# Design review: an antibody Fv against bacterial ribosome-binding factor A

Target, ribosome-binding factor A: MSKRPKMLASVVREVIAPVLRECPRACGVVAITEVEVSSDFSYATVYVSSLHELDLAMAFLEERLPQLKRALGQIRRRRIPELRFRKDPRAERGARLDALLG

Starting Fv: VH: QITLKESGPTLVKPTQTLTLTCTVSGFDLTFNRVHWIRQPPGKALEWLGVIKFSGGTDYNAAFMSRLTITKDNSKNQVVLTMNNMDPVDTATYYCARSEVTENVMDYWGQGTLVTVSS VL: DIQMTQSPSSLSASVGDRVTITCKASQDIIRDVAWYQQKPGKAPKLLIYDAYVLQTGVPDRFSGSGYGTDFTFTISSLQPEDIATYFCQQGPSSSPTFGQGTKLEIK

Modelled complex:
């Protein structure tokens, strides 16, 4: 990932962090494991894990997308990526870690 | 065990409205998305739209003037309504699930063939 | 809309062969591609998501790779039960699109 998408990824992470703390207590610890931004800044994918109730955490975050897109727009004066949440596939699927590291 | 099943008429006349029902089991519509996809005989898959856990919808721009997707969480049902059917709309219609924020469809119904002809 | 261009449109291979199918996205989709198998008369079945990740229950002869716009699906050793049409799908858009499909036949 080039330098400019990494900078946007950091901004996205900072915008989302406060909302993670608002997730329902049933989810336990909710964390961003990765943020990926497309090279043309059209899309930002936020990978999420939680100790419990990952579906509930994901639903909570999805409902907050308009708020998060607006907050992102207040910081970024130009392109506002389409923001989306995705479950961390390593935590969810018993990862193919060796293939990814190879 | 996760299942989806499409039901409704298999024959529709041109200009009529198609209504299909997807009945789901083994997962919670309050945490999942349900998509409608069709496949004309011998042709590629065409995504029609999705209803999200919140009740919000996204539609394929090519069909959005004719489509409505609704759901009833208490009945485990998702309903596709497609107006003004034409013979080119003859296809197998599928409902499929994706997880709460995903558009990757991990479980599909068996499909139902809908023929549009006089 | 993001267009997914799949190639080849059909191919014929022998049992045991390595089979490769490609998809090209019209714009950068990072790694958000899924691959589906559709056997004749049946609904599609998800095989791979996130370009690389095998869906639960899918044999490890199936694999995927790619990043950005160019994606590859591979069957390492073709089996008779792999006769099917294979589709890719892009994930980042709120309006998912499928490739046109690759029909795989056994010689």
């Amino acid at each position: 990932m080039s330098k400019r998408p990494k900078m946007l990824a950091s901004v996205v992470r900072e915008v989302i962090a406060p909302v993670l703390r608002e997730c329902p207590r049933a989810c336990g610890v909710v964390a961003i494991t990765e943020v990926e931004v497309s090279s043309d800044f059209s899309y930002a994918t936020v990978y999420v894990s939680s100790l419990h109730e990952l579906d509930l955490a994901m639903a909570f975050l999805e409902e907050r997308l308009p708020q998060l897109k607006r907050a992102l727009g207040q910081i970024r004066r130009r392109r506002i990526p389409e923001l989306r949440f995705r479950k961390d596939p390593r935590a969810e699927r018993g990862a193919r870690l060796d293939a990814l590291l190879g | 065990q996760i299942t989806l099943k499409e039901s409704g008429p298999t024959l529709v006349k041109p200009t009529q409205t198609l209504t299909l029902t997807c009945t789901v089991s083994g997962f919670d519509l309050t945490f999942n998305r349900v998509h409608w996809i069709r496949q004309p005989p011998g042709k590629a898959l065409e995504w029609l739209g999705v209803i999200k856990f919140s009740g919000g919808t996204d539609y394929n721009a090519a069909f959005m003037s004719r489509l409505t997707i609704t759901k009833d969480n208490s009945k485990n049902q998702v309903v596709l309504t497609m107006n003004n059917m034409d013979p080119v709309d003859t296809a197998t219609y599928y409902c499929a699930r994706s997880e709460v924020t995903e558009n990757v469809m991990d479980y599909w119904g068996q499909g139902t063939l809908v023929t549009v002809s006089s | 809309d993001i267009q997914m261009t799949q190639s080849p449109s059909s191919l014929s291979a022998s049992v045991g062969d390595r089979v490769t199918i490609t998809c090209k996205a019209s714009q950068d989709i990072i790694r958000d591609v899924a691959w589906y198998q559709q056997k004749p008369g049946k609904a599609p079945k998800l095989l791979i998501y996130d370009a690389y990740v095998l869906q639960t229950g899918v044999p490890d002869r199936f694999s995927g790779s790619g990043y950005g716009t160019d994606f590859t699906f591979t069957i390492s050793s073709l089996q008779p039960e792999d006769i099917a049409t294979y589709f890719c799908q892009q994930g980042p858009s709120s309006s998912p699109t499928f490739g046109q499909g690759t029909k795989l036949e056994i010689k």

The site spanned a target helix (Asp55 to Glu63), a loop around Ser39, and strands carrying Glu36, Tyr43 and the basic Arg84, Arg86 and Lys87. The heavy chain (HC) faced the helix, the light chain (LC) faced the loop, and both reached the strands. Binder residues are marked HC or LC, and unmarked residues belong to the target. Numbering is sequential along each chain.

All structures and outcomes here were predicted by computation, and none was measured.

## LC p.Arg31Leu

LC p.Arg31Leu was likely to be highly detrimental to binding relative to the parent sequence, meaning the best design so far, and was dropped. In CDR-L1, the arginine had formed salt bridges with Glu34 and Glu36 and a hydrogen bond to Tyr47. Leucine offers neither charge nor a side-chain donor, and the complex could not be modelled reliably.

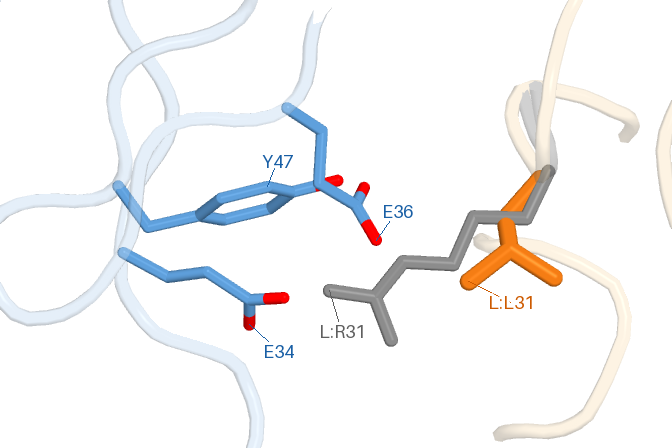
LC p.Arg31Leu is overlaid on the parent pose, with the old side chain gray, the new one orange, and target Glu34, Glu36 and Tyr47 blue. The close-ups each come from a single predicted structure, whose polar contacts are dashed; only those that persist from model to model count as bonds in the text.

## HC p.Phe31Met and HC p.Lys52Phe

HC p.Phe31Met with HC p.Lys52Phe yielded a far looser predicted binder and was set aside. HC Phe31 in CDR-H1 had rested against Asp55, Leu56 and Ala59, while HC Lys52 had only grazed Glu62. No dependable pose emerged, and the loss could not be assigned to either change.

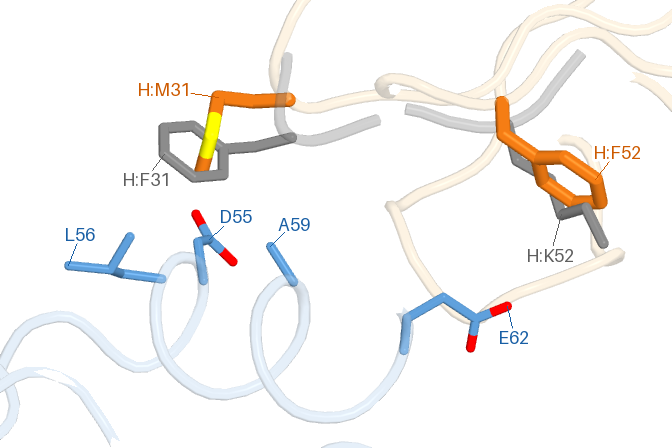
HC p.Phe31Met and HC p.Lys52Phe are shown with target Asp55, Leu56, Ala59 and Glu62.

## HC p.Phe31Leu

HC p.Phe31Leu was predicted to give a better binder and entered the parent sequence. Where the ring had packed against Asp55, Leu56 and Ala59, the smaller leucine only brushed Asp55 and Ala59. These lighter contacts did not explain the gain.

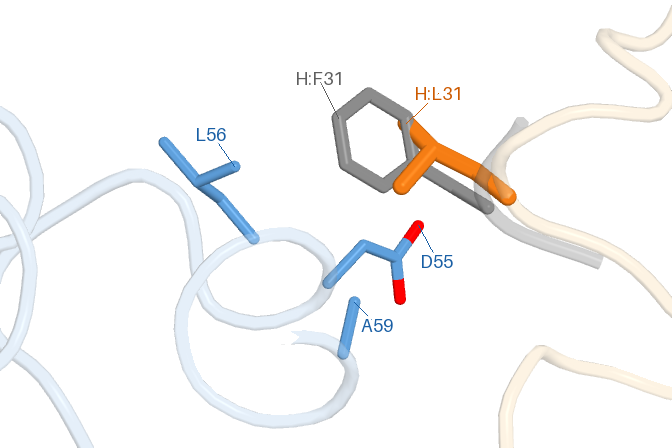
HC p.Phe31Leu is shown with target Asp55, Leu56 and Ala59.

## LC p.Gln27Tyr

Given LC p.Gln27Tyr, binding was expected to diminish, so the parent sequence stood. Glutamine had skimmed Asp40, Ser42 and Tyr43. Tyrosine settled against Tyr43, but LC Arg31 lost its packing with Tyr47, which may have outweighed the new aromatic contact.

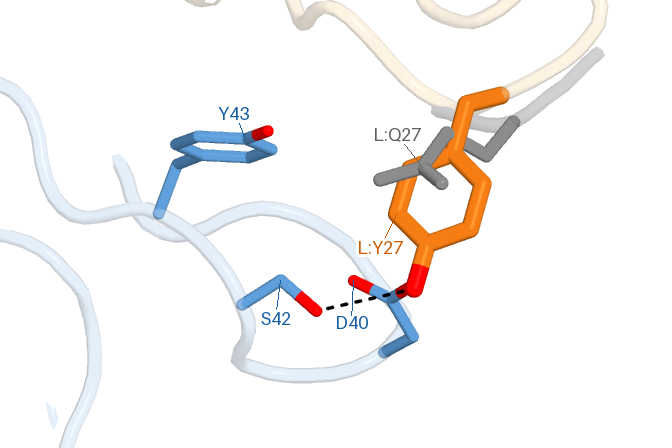
LC p.Gln27Tyr appears beside target Asp40, Ser42 and Tyr43.

## LC p.Asp28Val

With LC p.Asp28Val, predicted binding dropped sharply, and the change was discarded. The CDR-L1 aspartate had lain against Ser38 and hydrogen-bonded to the backbone and side chain of Ser39. Valine's side chain cannot accept hydrogen bonds, a plausible reason why the design had no reliable placement.

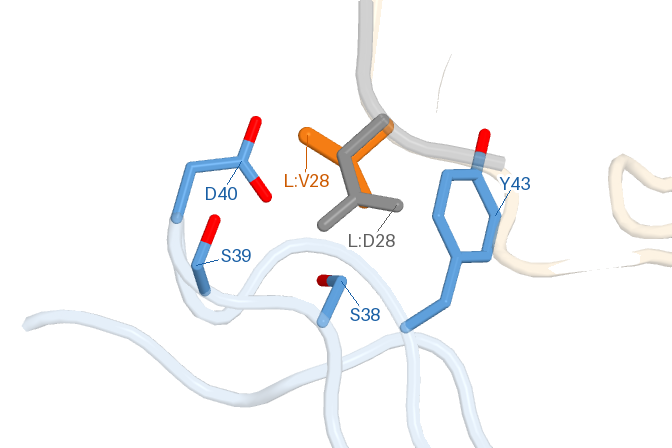
LC p.Asp28Val is shown with target Ser38, Ser39, Asp40 and Tyr43.

## HC p.Glu99Arg and LC p.Ser94Arg

HC p.Glu99Arg and LC p.Ser94Arg together were predicted to benefit binding, and both were carried forward. HC Glu99 in CDR-H3 had formed a salt bridge with Lys87 but sat near the acidic Asp55 and Glu92. Arginine packed against Lys87 despite their like charges, and HC Glu102 lost its salt bridge to Arg86. LC Arg94 lightly touched Glu82 and Arg84, where serine had made no lasting contact. Relief of acidic repulsion may have helped, but neither change was tested alone.

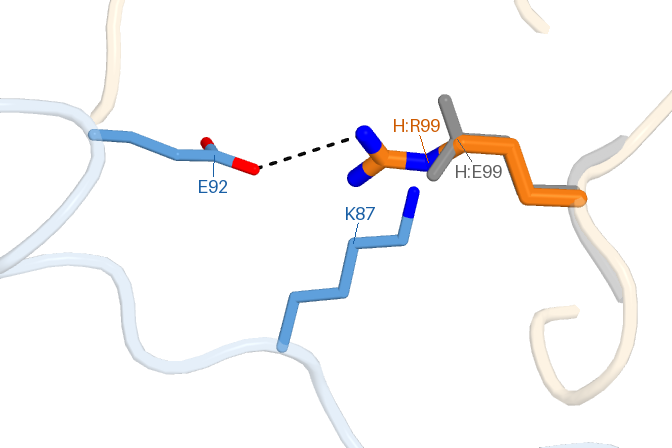
HC p.Glu99Arg appears beside target Lys87 and Glu92.

## LC p.Arg31Gly

LC p.Arg31Gly yielded a much looser modelled binder and was not kept. Glycine removed the side chain that had paired with Glu36, and the pose became uncertain. Since leucine had fared similarly, the arginine's charge and polar reach probably mattered more than bulk alone.

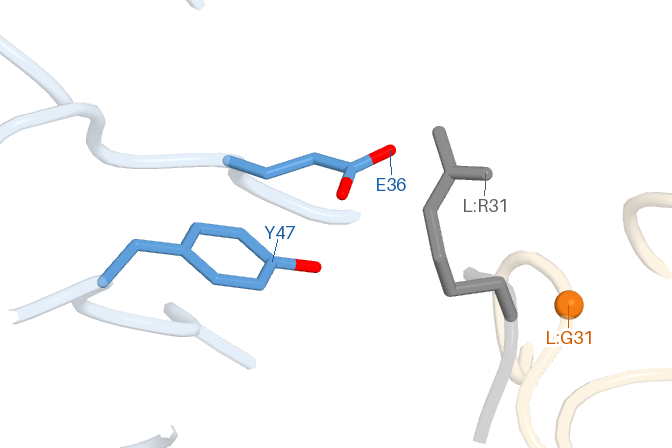
LC p.Arg31Gly is shown with target Glu36 and Tyr47.

## LC p.Asp28Tyr

LC p.Asp28Tyr was predicted to make a far worse binder and was rejected. Aspartate had again engaged Ser38 and Ser39, whereas the tyrosine design gave no trustworthy complex. Tyrosine can hydrogen-bond, but its hydroxyl probably lay too far out to replace a short carboxylate.

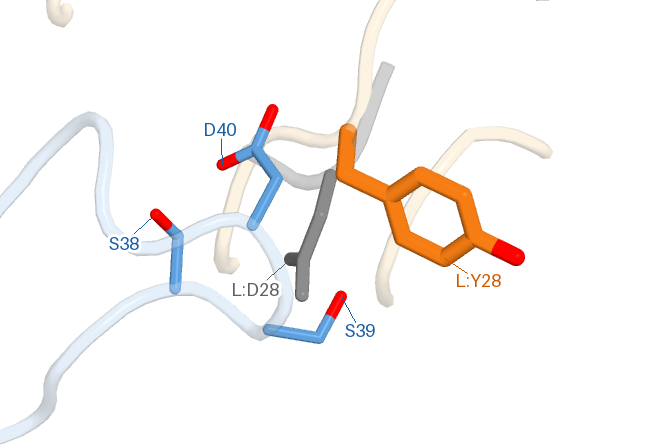
LC p.Asp28Tyr appears beside target Ser38, Ser39 and Asp40.

## HC p.Arg99Tyr

Given HC p.Arg99Tyr, weaker binding was expected, and arginine stayed. Tyrosine kept the packing against Lys87 without the like charge, added packing against Asp55 and Met58, and hydrogen-bonded to Asp55. HC Glu102 also regained its salt bridge with Arg86. These seemingly favorable contacts left the decline unexplained.

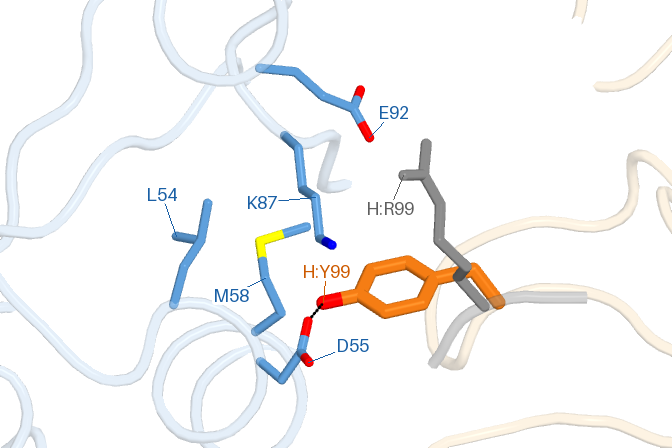
HC p.Arg99Tyr is shown with target Leu54, Asp55, Met58, Lys87 and Glu92.

## LC p.Pro92Ile

With LC p.Pro92Ile, predicted binding rose, and the change joined the parent sequence. In CDR-L3, isoleucine preserved proline's contact with Tyr43 and the hydrogen bond from its own backbone to Arg84, while adding packing against Arg84. The branched side chain may have filled this spot more fully. Elsewhere, HC Val100 gained contact with Asp55 and HC Thr101 stopped packing against Phe85.

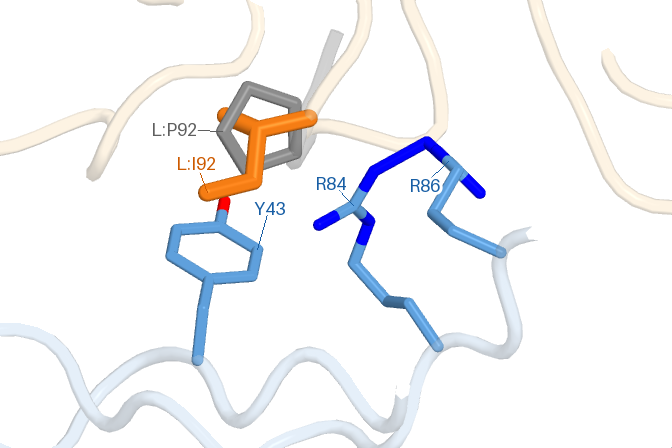
LC p.Pro92Ile appears beside target Tyr43, Arg84 and Arg86.

## HC p.Thr101His and LC p.Asp28Tyr

HC p.Thr101His with LC p.Asp28Tyr was computed to be highly detrimental to binding, and neither was retained. In CDR-H3, histidine kept threonine's packing against Met58 and Glu62 and added Phe85, but its hydrogen bond went to the backbone of Met58 instead of Phe85. LC Tyr28 lay against Ser38 and Ser39 without aspartate's hydrogen bonds. HC Arg99 lost its packing with Lys87, as did HC Val100 with Asp55 and Ala59. The tyrosine had already been very costly alone, so histidine's effect remained unknown.

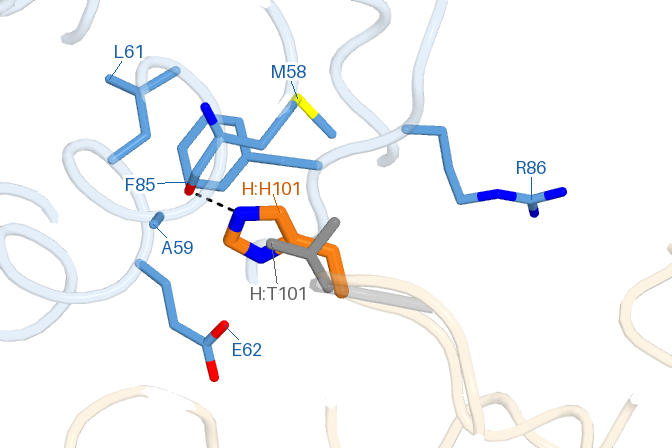
HC p.Thr101His is shown with target residues including Met58, Glu62 and Phe85.

## HC p.Glu102Tyr and LC p.Gly91Glu

HC p.Glu102Tyr with LC p.Gly91Glu yielded a predicted binder roughly equivalent to the parent sequence, which was kept. HC Tyr102 still packed against Arg86 and added a hydrogen bond to the Lys87 backbone. LC Glu91 traded glycine's backbone hydrogen bond to Arg84 for a salt bridge with Arg86. HC Arg99 exchanged Lys87 packing for an Asp55 salt bridge, HC Thr101 regained Phe85 packing, and LC Ile30 left Tyr43. Gains and losses may have cancelled.

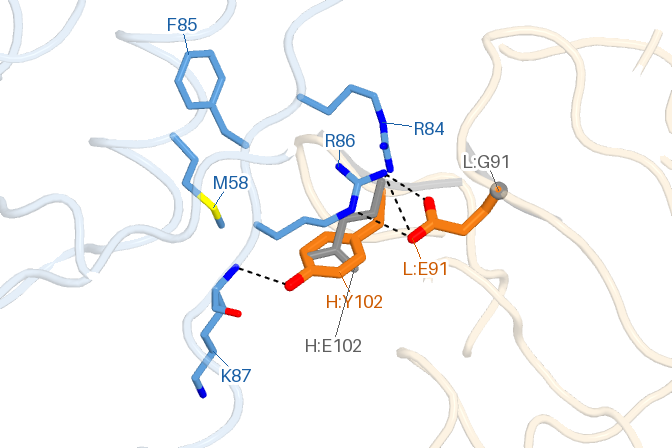
HC p.Glu102Tyr and LC p.Gly91Glu appear with target Met58, Arg84, Phe85, Arg86 and Lys87.

## HC p.Val100Gly

HC p.Val100Gly gave a worse binder in the prediction and was dropped. This CDR-H3 valine had covered Asp55, Met58 and Ala59 on the helix, while glycine held no stable contact. LC Arg31 gained packing and a hydrogen bond with Tyr47, and LC Ile30 lost Tyr43. Uncovering the helix was the likeliest cost.

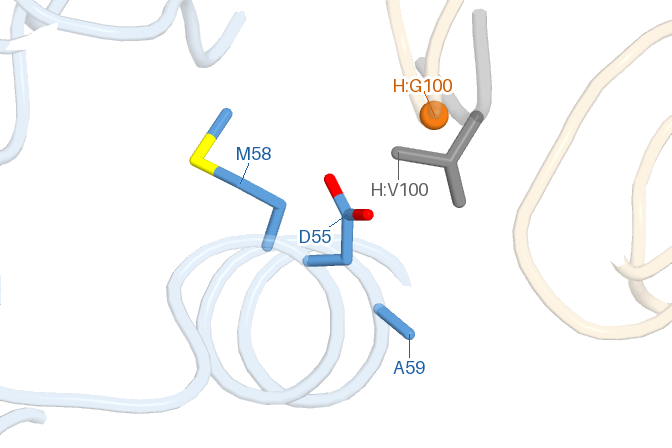
HC p.Val100Gly is shown with target Asp55, Met58 and Ala59.

## HC p.Leu31Tyr and HC p.Thr101Ser

Given HC p.Leu31Tyr and HC p.Thr101Ser, expected binding was essentially unaltered, and the parent sequence stood. Tyrosine pressed against Asp55, Leu56 and Ala59, which leucine had only skimmed. Serine gave up threonine's packing with Met58 and Glu62, kept the hydrogen bond to the Phe85 backbone, and bonded through its own backbone to Glu62 and Arg86. The changes could have been individually neutral or mutually offsetting.

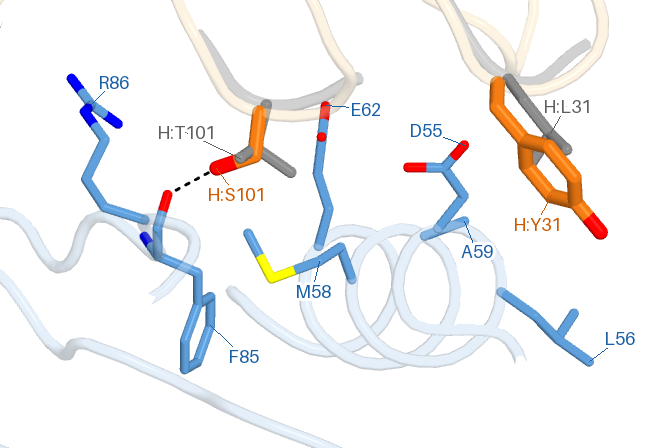
HC p.Leu31Tyr and HC p.Thr101Ser appear with target residues including Asp55, Ala59, Glu62 and Phe85.

## HC p.Glu102Phe and LC p.Arg31Asn

With HC p.Glu102Phe and LC p.Arg31Asn, modelled binding fell, and both were discarded. Phenylalanine lay against Arg86 as glutamate had. Asparagine hydrogen-bonded to Tyr47 but lost the Glu36 salt bridge. HC Arg99 gained a salt bridge with Asp55, HC Thr101 packed against Phe85, and LC Tyr67 met Glu36. Losing LC Arg31 was the likelier cause, given its other replacements, though this pair did not isolate it.

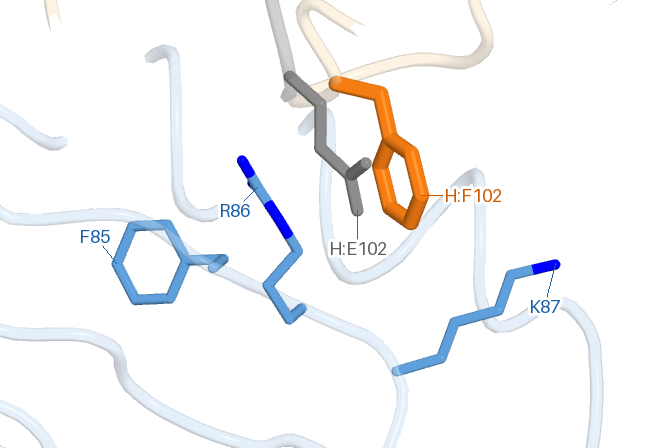
HC p.Glu102Phe is shown with target Phe85, Arg86 and Lys87.

## LC p.Asp32Glu

LC p.Asp32Glu was predicted to be about neutral for binding and was not adopted. The CDR-L1 aspartate had formed salt bridges with Arg84 and Arg86. The longer glutamate kept only the Arg86 bridge and hydrogen-bonded to Thr45. LC Arg31 gained contacts with Glu34 and Tyr47, while HC Val100 lost Asp55 and LC Ile30 lost Tyr43. Keeping the negative charge may have made the exchange tolerable.

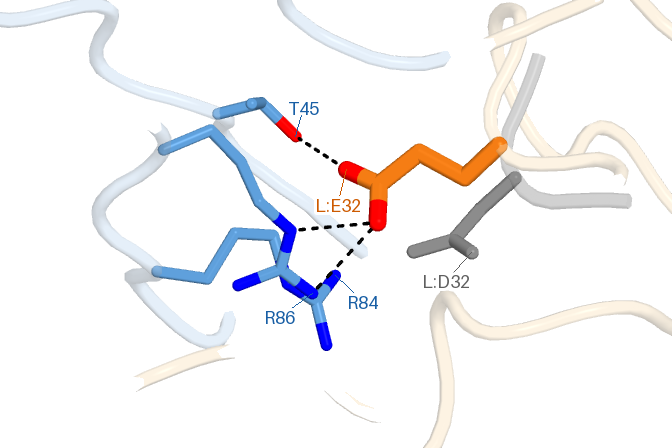
LC p.Asp32Glu appears beside target Thr45, Arg84 and Arg86.

## The resulting design

The best design combined HC p.Phe31Leu, HC p.Glu99Arg, LC p.Pro92Ile and LC p.Ser94Arg. It was predicted to bind far better than the starting Fv, with a confidently modelled interface.

Final Fv: VH: QITLKESGPTLVKPTQTLTLTCTVSGFDLTLNRVHWIRQPPGKALEWLGVIKFSGGTDYNAAFMSRLTITKDNSKNQVVLTMNNMDPVDTATYYCARSRVTENVMDYWGQGTLVTVSS VL: DIQMTQSPSSLSASVGDRVTITCKASQDIIRDVAWYQQKPGKAPKLLIYDAYVLQTGVPDRFSGSGYGTDFTFTISSLQPEDIATYFCQQGISRSPTFGQGTKLEIK

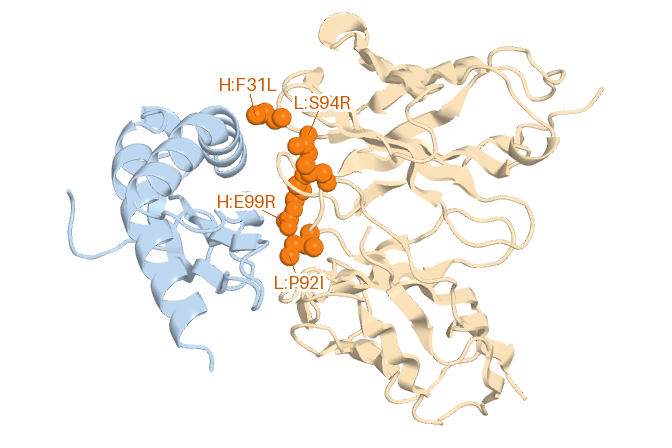
The whole complex is shown with the target pale blue, the binder pale orange, and side chains that differ from the start as orange spheres.

## What the predictions favored

The clearest preferences lay in CDR-L1: a short hydrogen-bond acceptor, LC Asp28, facing Ser39, and a long cation, LC Arg31, facing Glu36. Either acid served at LC position 32, opposite Arg86. Aliphatic side chains were favored at LC Ile92, against Tyr43 and Arg84, and at HC Val100, on the helix. HC Arg33 and HC Phe53 also engaged the helix but were never varied.

Leucine outperformed phenylalanine at HC position 31, and arginine outperformed tyrosine at HC position 99, so added aromatic packing was a poor guide to predicted binding. A small hydroxyl residue at HC position 101 preserved the bond to the Phe85 backbone, though that position was changed only in pairs. The predictions argued against replacing LC Asp28 or LC Arg31 with uncharged residues, and against removing the side chain of HC Val100.